User: How does a nanobody grip a surface where greasy helix side chains lie among charged and polar groups that are costly to strip of water? My target is an AMP-binding enzyme from Microbacteriaceae, possibly just one domain of it.

Target: MGGELVAPVEVELVLSGGPGVSQAFVAGIPDDRYGEVGWAWIVANEDAVIDERELLAHARTHLAPFKVPRGITVLTAEELPMTTTGKIQKYLLVQRITG

Starting nanobody: QVQLVESGGGLVQAGGSLRLSCAASGNIGSINLTGWYRQTPGSQRELVATIFSENGNYAGNTNYVDSVKGRFTISGDNAKNTVYLQMSSLKPEDTAVYYCNLLTRYPYRTKADNYWGQGTQVTVSS

In silico complex, binder last:
């Protein structure tokens, strides 16, 4: 559970294959019990609606339970915090959860 | 396109060993997750083991369901595009059809592609 390493790129790979998903970003967020848990930010395909339950069930098909994100947040592509060179600024996504 | 070919299944006595192979044809991408799954009639398919690769590096990126820990080992050979499941100390409850799954994402895409093999039967007799 807490303290086990999870590679964000592995979880992002799995989620990006889920129903309706265009892009997936994963990072750890602070958790009082486990220190850190995974959270996912999802951009949907055009006209798709993300079903969180269905997407997490997809993740459970491919990932050990401790690697499955605690929850997901759906964003539009324009809501993604990107640098001028097009890199995702995950710390800003995390701040929206923590701050 | 990727095609997955499983081999190595068969009939074995309890306590015995088998080595399953999942050979992938084509470009499997630098970021991929290979898993072995098993299914008995009337049941849902269950994850057995996974191995994650980033740029051909498999080290330290394995996971197992509790019922096979210490008995099964998943490994990858990047040069052969092949992932193995070494099964030891086999029990009758390990009897199932074993499927190989590959999830991969290519550098120019944001979505993962999902491939399944045809399955190979493992039968463990008492």
């Amino acid at each position: 559970m807490g303290g086990e390493l999870v590679a964000p790129v592995e979880v992002e790979l799995v989620l990006s294959g889920g129903p309706g998903v265009s892009q997936a970003f994963v990072a750890g967020i602070p958790d009082d019990r486990y220190g850190e848990v995974g959270w996912a930010w999802i951009v949907a395909n055009e006209d798709a609606v993300i079903d969180e339950r269905e997407l997490l069930a997809h993740a459970r098909t491919h990932l050990a339970p401790f690697k499955v994100p605690r929850g997901i947040t759906v964003l539009t592509a324009e809501e993604l915090p990107m640098t001028t060179t097009g890199k995702i600024q995950k710390y800003l996504l995390v701040q929206r959860i923590t701050g | 396109q990727v095609q997955l070919v499983e081999s190595g299944g068969g009939l074995v006595q309890a306590g015995g060993s088998l080595r399953l192979s999942c050979a992938a044809s084509g470009n499997i991408g630098s970021i991929n997750l290979t898993g072995w799954y098993r299914q008995t009639p009337g049941s849902q398919r269950e994850l057995v083991a996974t191995i994650f690769s980033e740029n051909g590096n498999y080290a330290g990126n394995t996971n197992y369901v509790d019922s096979v820990k210490g008995r099964f080992t998943i490994s990858g050979d990047n040069a052969k595009n092949t992932v193995y499941l070494q099964m030891s100390s086999l029990k009758p409850e390990d009897t199932a059809v074993y499927y190989c799954n590959l999830l991969t994402r290519y550098p120019y895409r944001t979505k993962a592609d999902n491939y399944w093999g045809q399955g190979t039967q493992v039968t463990v007799s008492s």

Model: It has to cover the nonpolar parts while leaving the polar ones with partners. At the start, all three CDR loops meet the target helix bearing Val9, Glu10 and Leu13, while framework residues reach target Thr61 and Ala64. Numbering runs sequentially along each chain, not by an antibody scheme. Every structure and binding outcome here is computed, not measured.

User: The first round is Leu103→Ile/Tyr108→Asp/Asn114→Leu, in CDR3. Leu103 rests on target Leu13, Val14 and His62, Tyr108 has no lasting contact, and Asn114 grazes His62. Does this help or hurt?

Model: It helps predicted binding, and this becomes the working design. Ile103 keeps Leu13 and His62, Leu114 settles against His62, and Asp108 finds no steady partner. Binder Asn63 gains a hydrogen bond to target Lys67. Extra nonpolar packing may contribute, but no single edit can take the credit.

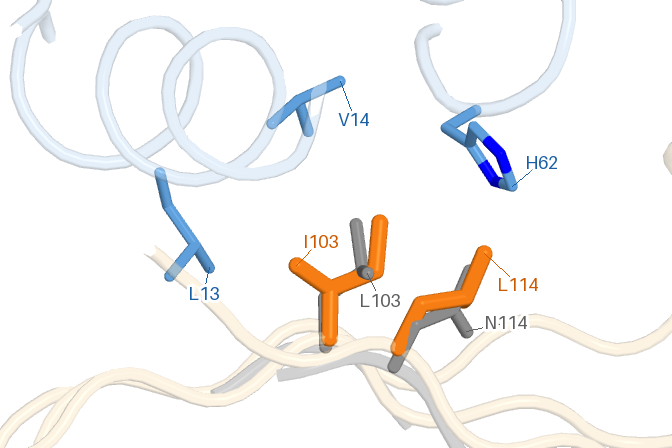
Leu103→Ile and Asn114→Leu beside target Leu13, Val14 and His62, with old side chains gray, new ones orange and target residues blue. These views use one predicted model apiece and draw its polar contacts as dashes; the description keeps to bonds found in a majority of the models.

User: CDR3's Lys111 only brushes target Ser16, Val21, Ser22 and Asn45. How does Lys111→Arg look for binding?

Model: Poor; predicted binding deteriorates sharply, so lysine stays. No reliable pose emerges, and such light contacts don't explain why keeping the charge should cost so much.

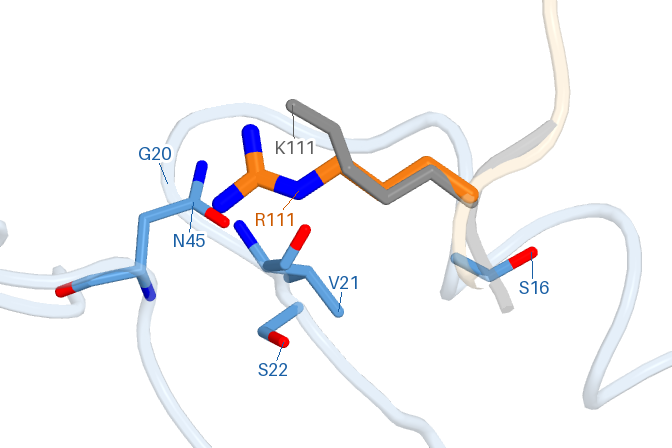
Lys111→Arg overlaid on the earlier pose, near target Ser16, Val21, Ser22 and Asn45.

User: Binder Leu114 lies against target His62. What happens if we go with Leu114→Ile?

Model: Predicted binding improves, and the working design takes Ile114. It packs on target Gly17 instead, while binder Asn61 and Asn63 lose their hydrogen bonds to target Lys67, and Asn63 leaves Ala64. Glycine leaves the helix surface open, which may suit a side chain that branches close to its backbone.

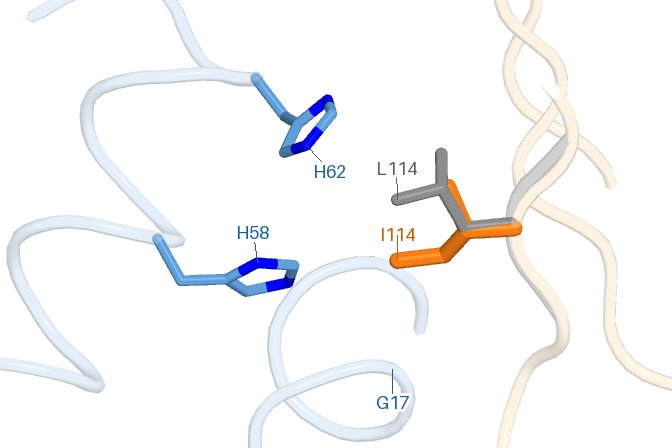
Leu114→Ile with target Gly17, His58 and His62.

User: Binder Lys111 now hydrogen-bonds to the backbone of target Gly18 and Val21. In this setting, is Lys111→Arg harmful or helpful to the complex?

Model: Neither; it is predicted to be roughly neutral, and lysine remains. Arginine keeps the Val21 bond and leans on Val21 and Ser22, while binder Asn101 loses its bond to target His62. Evidently an edit's predicted effect can depend on the surrounding sequence.

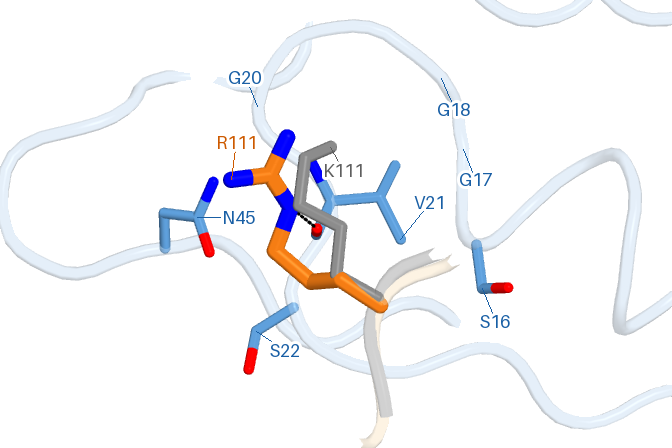
Lys111→Arg with target Gly18, Val21 and Ser22.

User: CDR3's Ala112 uses its backbone to hydrogen-bond with target Ser16. Would ordering Ala112→Lys give me a better binder?

Model: No, a worse one by prediction, so alanine stays. Lysine bonds to the backbone of target Ser16, Val21 and Ser22, but the nanobody shifts, and binder Tyr37 and Asn101 lose their bonds to target Thr61 and His62. A longer side chain may disturb the close backbone approach to Ser16.

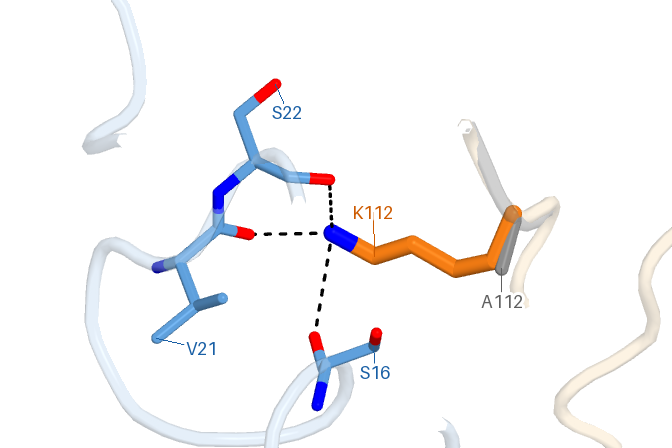
Ala112→Lys near target Ser16, Val21 and Ser22, with the old binder overlaid on the new pose.

User: Binder Ile114 sits on target Gly17. Does Ile114→Ser help or hurt?

Model: It hurts badly in the prediction, and isoleucine is kept. Serine makes no lasting contact, probably being too short and polar to cover that patch.

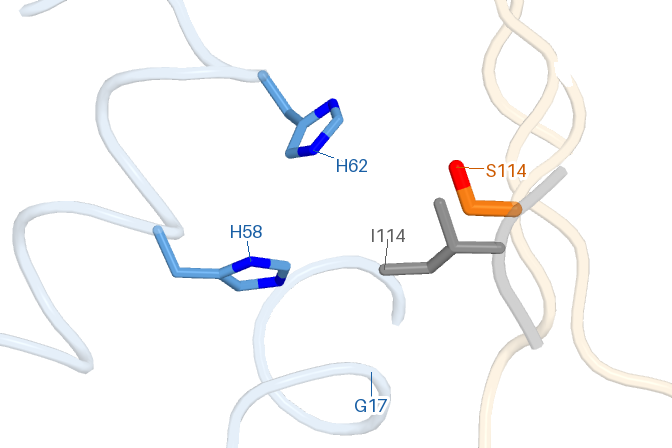
Ile114→Ser with target Gly17, His58 and His62.

User: In CDR3, Ile103 packs on target Leu13 and His62, Arg105 skims Val9, Glu12, Leu13 and Ser16, and Lys111 bonds to the Gly18 and Val21 backbone. How does Ile103→Tyr/Arg105→Trp/Lys111→Asn look?

Model: Poor; modelled binding falls steeply, and none is adopted. There is no trustworthy pose. The added rings could crowd the helix, or the lost positive charges could matter, but these effects can't be separated.

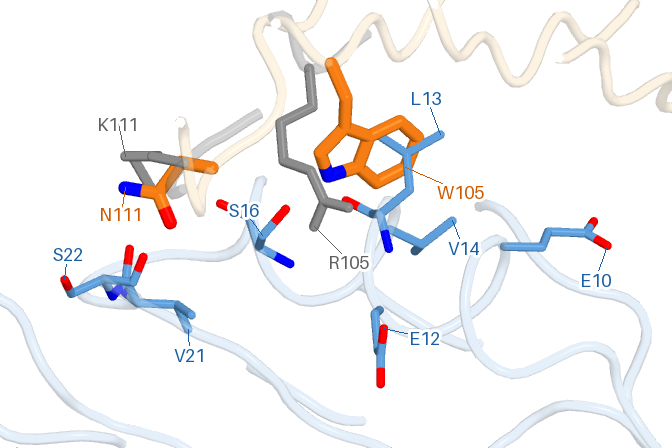
Lys111→Asn and Arg105→Trp overlaid on the earlier pose, near target Glu12, Leu13, Ser16 and Val21.

User: What happens with Ala112→Thr, where the binder's backbone bonds to target Ser16?

Model: Predicted binding gets much weaker, so Ala112 remains. Threonine presses on Ser16 and Gly17 without those bonds, and the pose moves. Binder Thr110 loses its bonds to target Ser16 and Ser22, and binder Phe52 leaves target Leu13. Added bulk probably props the loop away.

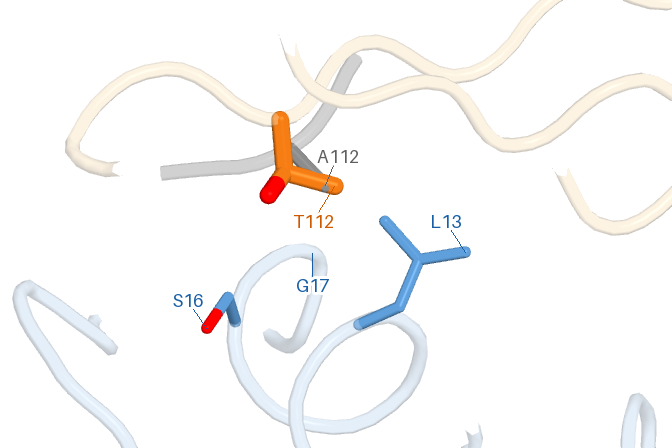
Ala112→Thr with target Leu13, Ser16 and Gly17.

User: CDR1's Ile31 rests on target Val9 and Leu13. Is Ile31→Lys harmful or helpful?

Model: Neither; computed binding is about the same, and the edit isn't carried forward. Lysine touches the same residues, its hydrocarbon stem plausibly standing in for isoleucine. Binder Asn63 regains target Ala64, while Thr110 loses its bond to target Ser16.

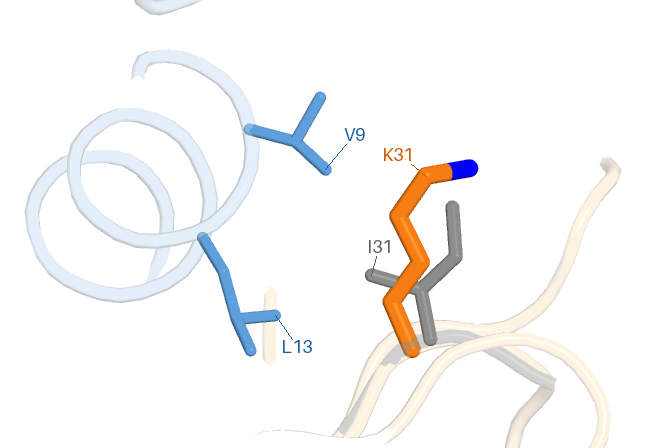
Ile31→Lys with target Val9 and Leu13.

User: Binder Ile103 covers target Leu13 and His62. Would ordering Ile103→Glu give me a better binder?

Model: No, a far worse one is predicted, so isoleucine stays. No dependable pose is found. The likely problem is burying a carboxylate against leucine, which cannot replace the water it gives up.

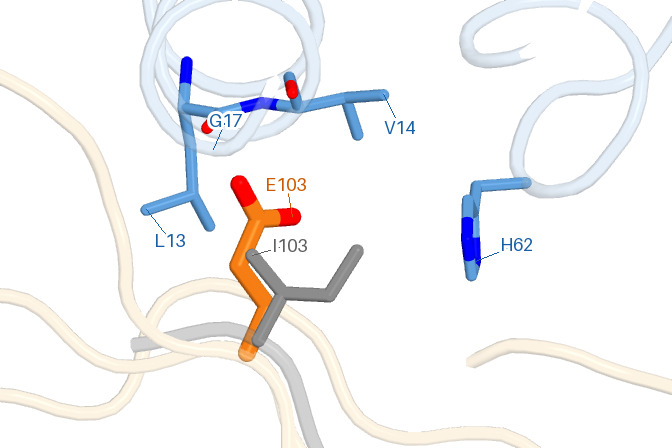
Ile103→Glu overlaid on the earlier pose, near target Leu13, Val14, Gly17 and His62.

User: Does Ala112→Val help or hurt, given alanine's backbone bonds with target Ser16?

Model: It hurts predicted binding severely and is dropped. Valine touches target Leu13 and Ser16, but the backbone bonds vanish, along with the same Thr110 and Phe52 contacts that threonine costs. Charged, polar and nonpolar replacements all fare worse, which points to size.

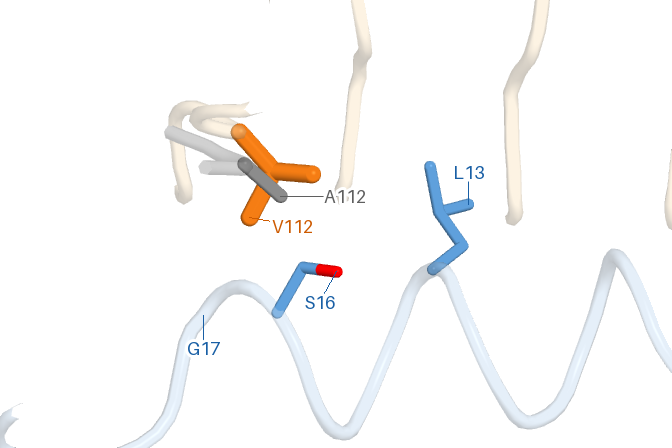
Ala112→Val with target Leu13, Ser16 and Gly17.

User: CDR1's Leu33 packs on target Glu10, CDR2's Thr50 grazes Glu10 and His62, and Ile103 covers Leu13 and His62. How does Leu33→Phe/Thr50→Leu/Ile103→Thr look?

Model: Poor; expected binding drops heavily, and the working design stands. With no credible pose, crowding near Glu10 and weaker nonpolar cover of Leu13 are only possible explanations.

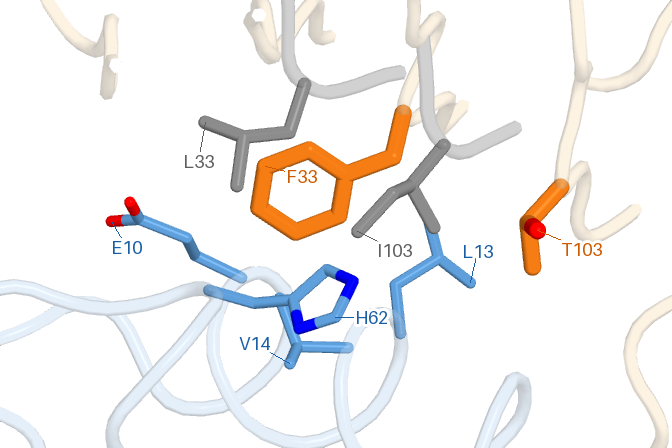
Leu33→Phe and Ile103→Thr with target Glu10, Leu13, Val14 and His62.

User: CDR2's Phe52 spans target Val9, Glu10 and Leu13, Ile103 meets Leu13 and His62, and Ile114 meets Gly17. What happens with Phe52→Tyr/Ile103→Leu/Ile114→Leu?

Model: Predicted binding gets far weaker, so all three are set aside. Tyr52 holds only Glu10, Leu103 adds Val14, and Leu114 trades Gly17 for His62. Leucine at 114 has already compared unfavorably, and tyrosine's hydroxyl may suit the greasy patch poorly, but the blame can't be divided.

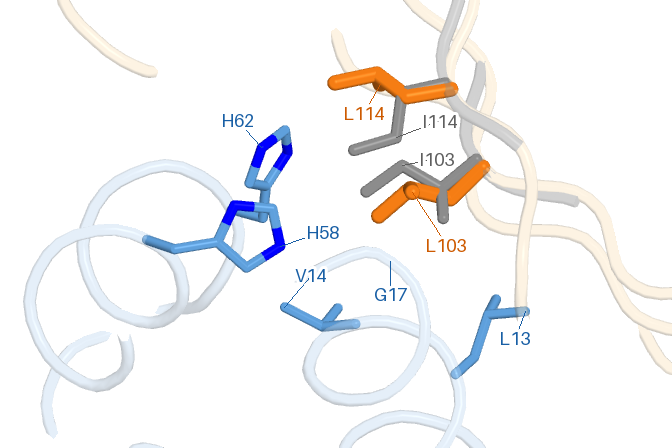
Ile103→Leu and Ile114→Leu with target Leu13, Val14, Gly17 and His62.

User: Is Phe52→Tyr/Glu54→Asp/Arg105→Ser harmful or helpful? Phe52 covers target Val9, Glu10 and Leu13, CDR2's Glu54 brushes Val9, and Arg105 lightly touches the same helix.

Model: Very harmful in the prediction, and nothing carries over. No convincing pose forms. Tyr52 appears in another large loss, which makes it suspect, though removing arginine near target Glu12 could also matter.

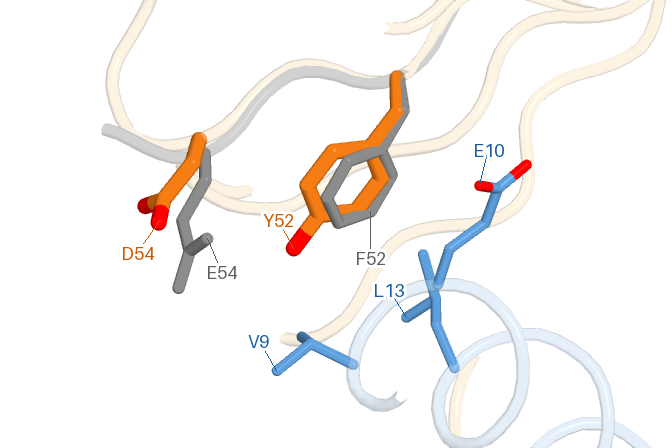
Phe52→Tyr and Glu54→Asp with target Val9, Glu10 and Leu13.

User: Binder Ile31 still lies on target Val9 and Leu13. Would ordering Ile31→His give me a better binder?

Model: Yes, a better one by prediction, and His31 joins the working design. Histidine touches only Val9, and the nanobody resettles. Binder Leu33 moves from target Glu10 onto Leu13 and Val14, and binder Asn63 bonds to the backbone of target His62, while Tyr37 and Asn101 lose their bonds to Thr61 and His62. Leu33's greasier surroundings may help, but Ala112→Lys moves it similarly without benefit, so that isn't a full explanation.

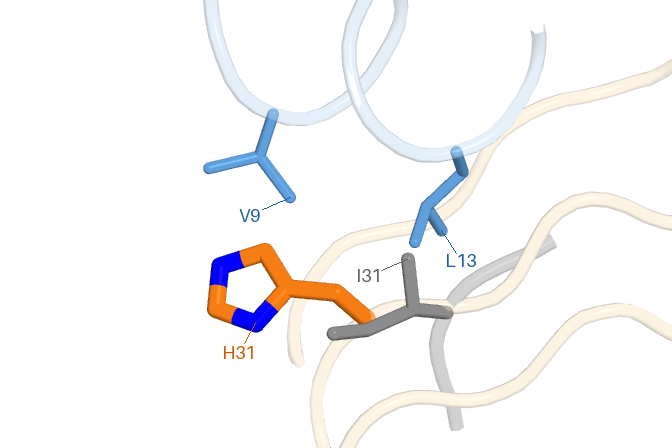
Ile31→His with target Val9 and Leu13.

User: CDR3's Thr110 now hydrogen-bonds to target Gln23 and packs on Phe25, along a strand. Does Thr110→Asn help or hurt?

Model: It hurts predicted binding greatly, so threonine stays. Asparagine touches Gln23 without the bond, loses Phe25, and bonds to Ser16 through its backbone. The pose shifts, returning binder Leu33 to target Glu10. Polarity alone seems insufficient here.

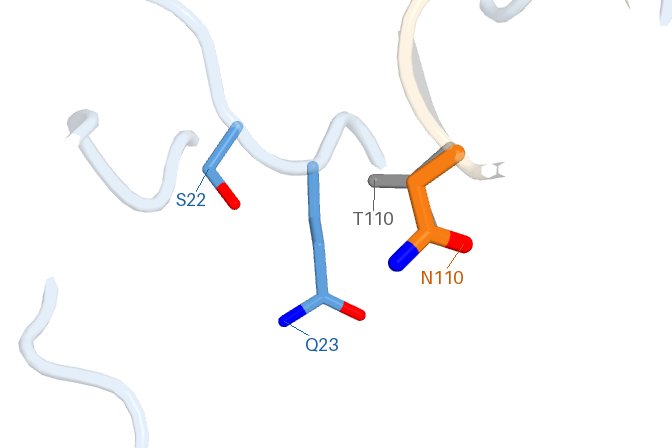
Thr110→Asn near target Ser22 and Gln23, with the old binder overlaid on the new pose.

User: How does Thr110→Ile look, at that same contact with target Gln23 and Phe25?

Model: Poor; modelled binding deteriorates a great deal, and it is not kept. Isoleucine only rests against Gln23. It branches like threonine but is larger and has no hydroxyl, so branching alone appears insufficient too.

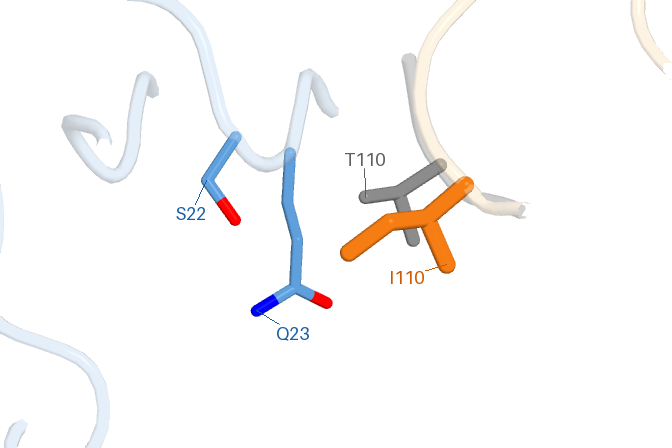
Thr110→Ile near target Ser22 and Gln23, with the old binder overlaid on the new pose.

User: What happens with Thr110→Gly, removing the side chain that meets target Gln23 and Phe25?

Model: Expected binding gets much weaker, and Thr110 remains. Glycine makes just a backbone bond to Ser16, and the pose shifts, taking binder Leu33 off target Leu13 and Val14. Threonine probably helps hold the loop against the strand.

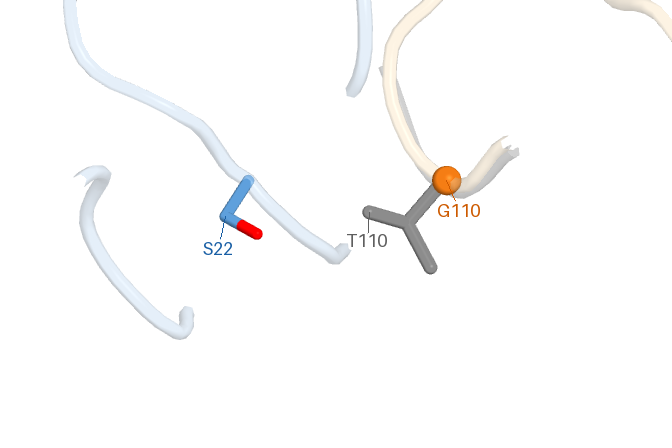
Thr110→Gly near target Ser22, with the old binder overlaid on the new pose.

User: In CDR3, Ile103 packs on target Leu13, Pro107 grazes Lys87, and Thr110 holds Gln23 and Phe25. Is Ile103→Leu/Pro107→Tyr/Thr110→Ser harmful or helpful?

Model: Strongly harmful, as predicted binding goes, so none is adopted. Leu103 reaches Leu13, Val14 and His62, Tyr107 finds no steady partner, and Ser110 bonds to Ser16 and Ser22 instead. The pose shifts, and Leu33 returns to Glu10. Losing threonine's methyl could matter, but so could losing proline's rigidity.

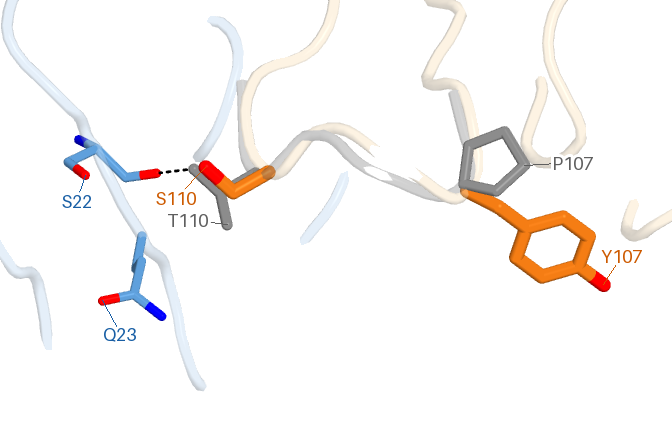
Thr110→Ser and Pro107→Tyr near target Ser22 and Gln23, with the old binder overlaid on the new pose.

User: Which design comes out best overall?

Model: The one carrying Ile31→His/Leu103→Ile/Tyr108→Asp/Asn114→Ile. It is predicted to bind far better than the start, with a confidently modelled interface.

Final nanobody: QVQLVESGGGLVQAGGSLRLSCAASGNIGSHNLTGWYRQTPGSQRELVATIFSENGNYAGNTNYVDSVKGRFTISGDNAKNTVYLQMSSLKPEDTAVYYCNLITRYPDRTKADIYWGQGTQVTVSS

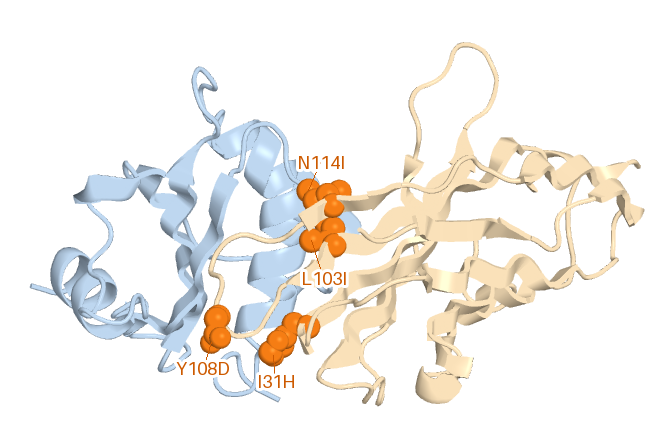
The whole final complex, with the target pale blue, the binder pale orange and side chains that differ from the start as orange spheres.

User: So what does this target want from a binder?

Model: The predictions favor nonpolar cover over target Val9, Leu13 and Val14, supplied by binder Leu33, Phe52 and Ile103, with His31 beside Val9. At binder position 114 they prefer isoleucine to leucine or serine, although its Gly17 contact is not evident in the final pose.

Around that patch, they favor a small alanine at binder 112 and threonine at 110, whose hydroxyl and methyl suit target Gln23 and Phe25. Framework Tyr37, Leu47 and Asn63 hold the region around target His62. Binder Arg105 and Asp108 form salt bridges with target Glu12 and Lys87, though neither position is tested alone.

The predictions argue against added bulk at 112, a negative charge at 103, a short polar residue at 114 and every replacement tried at 110. Arginine at 111 offers no predicted gain, and tyrosine at 52 is doubtful, though it only appears alongside other edits.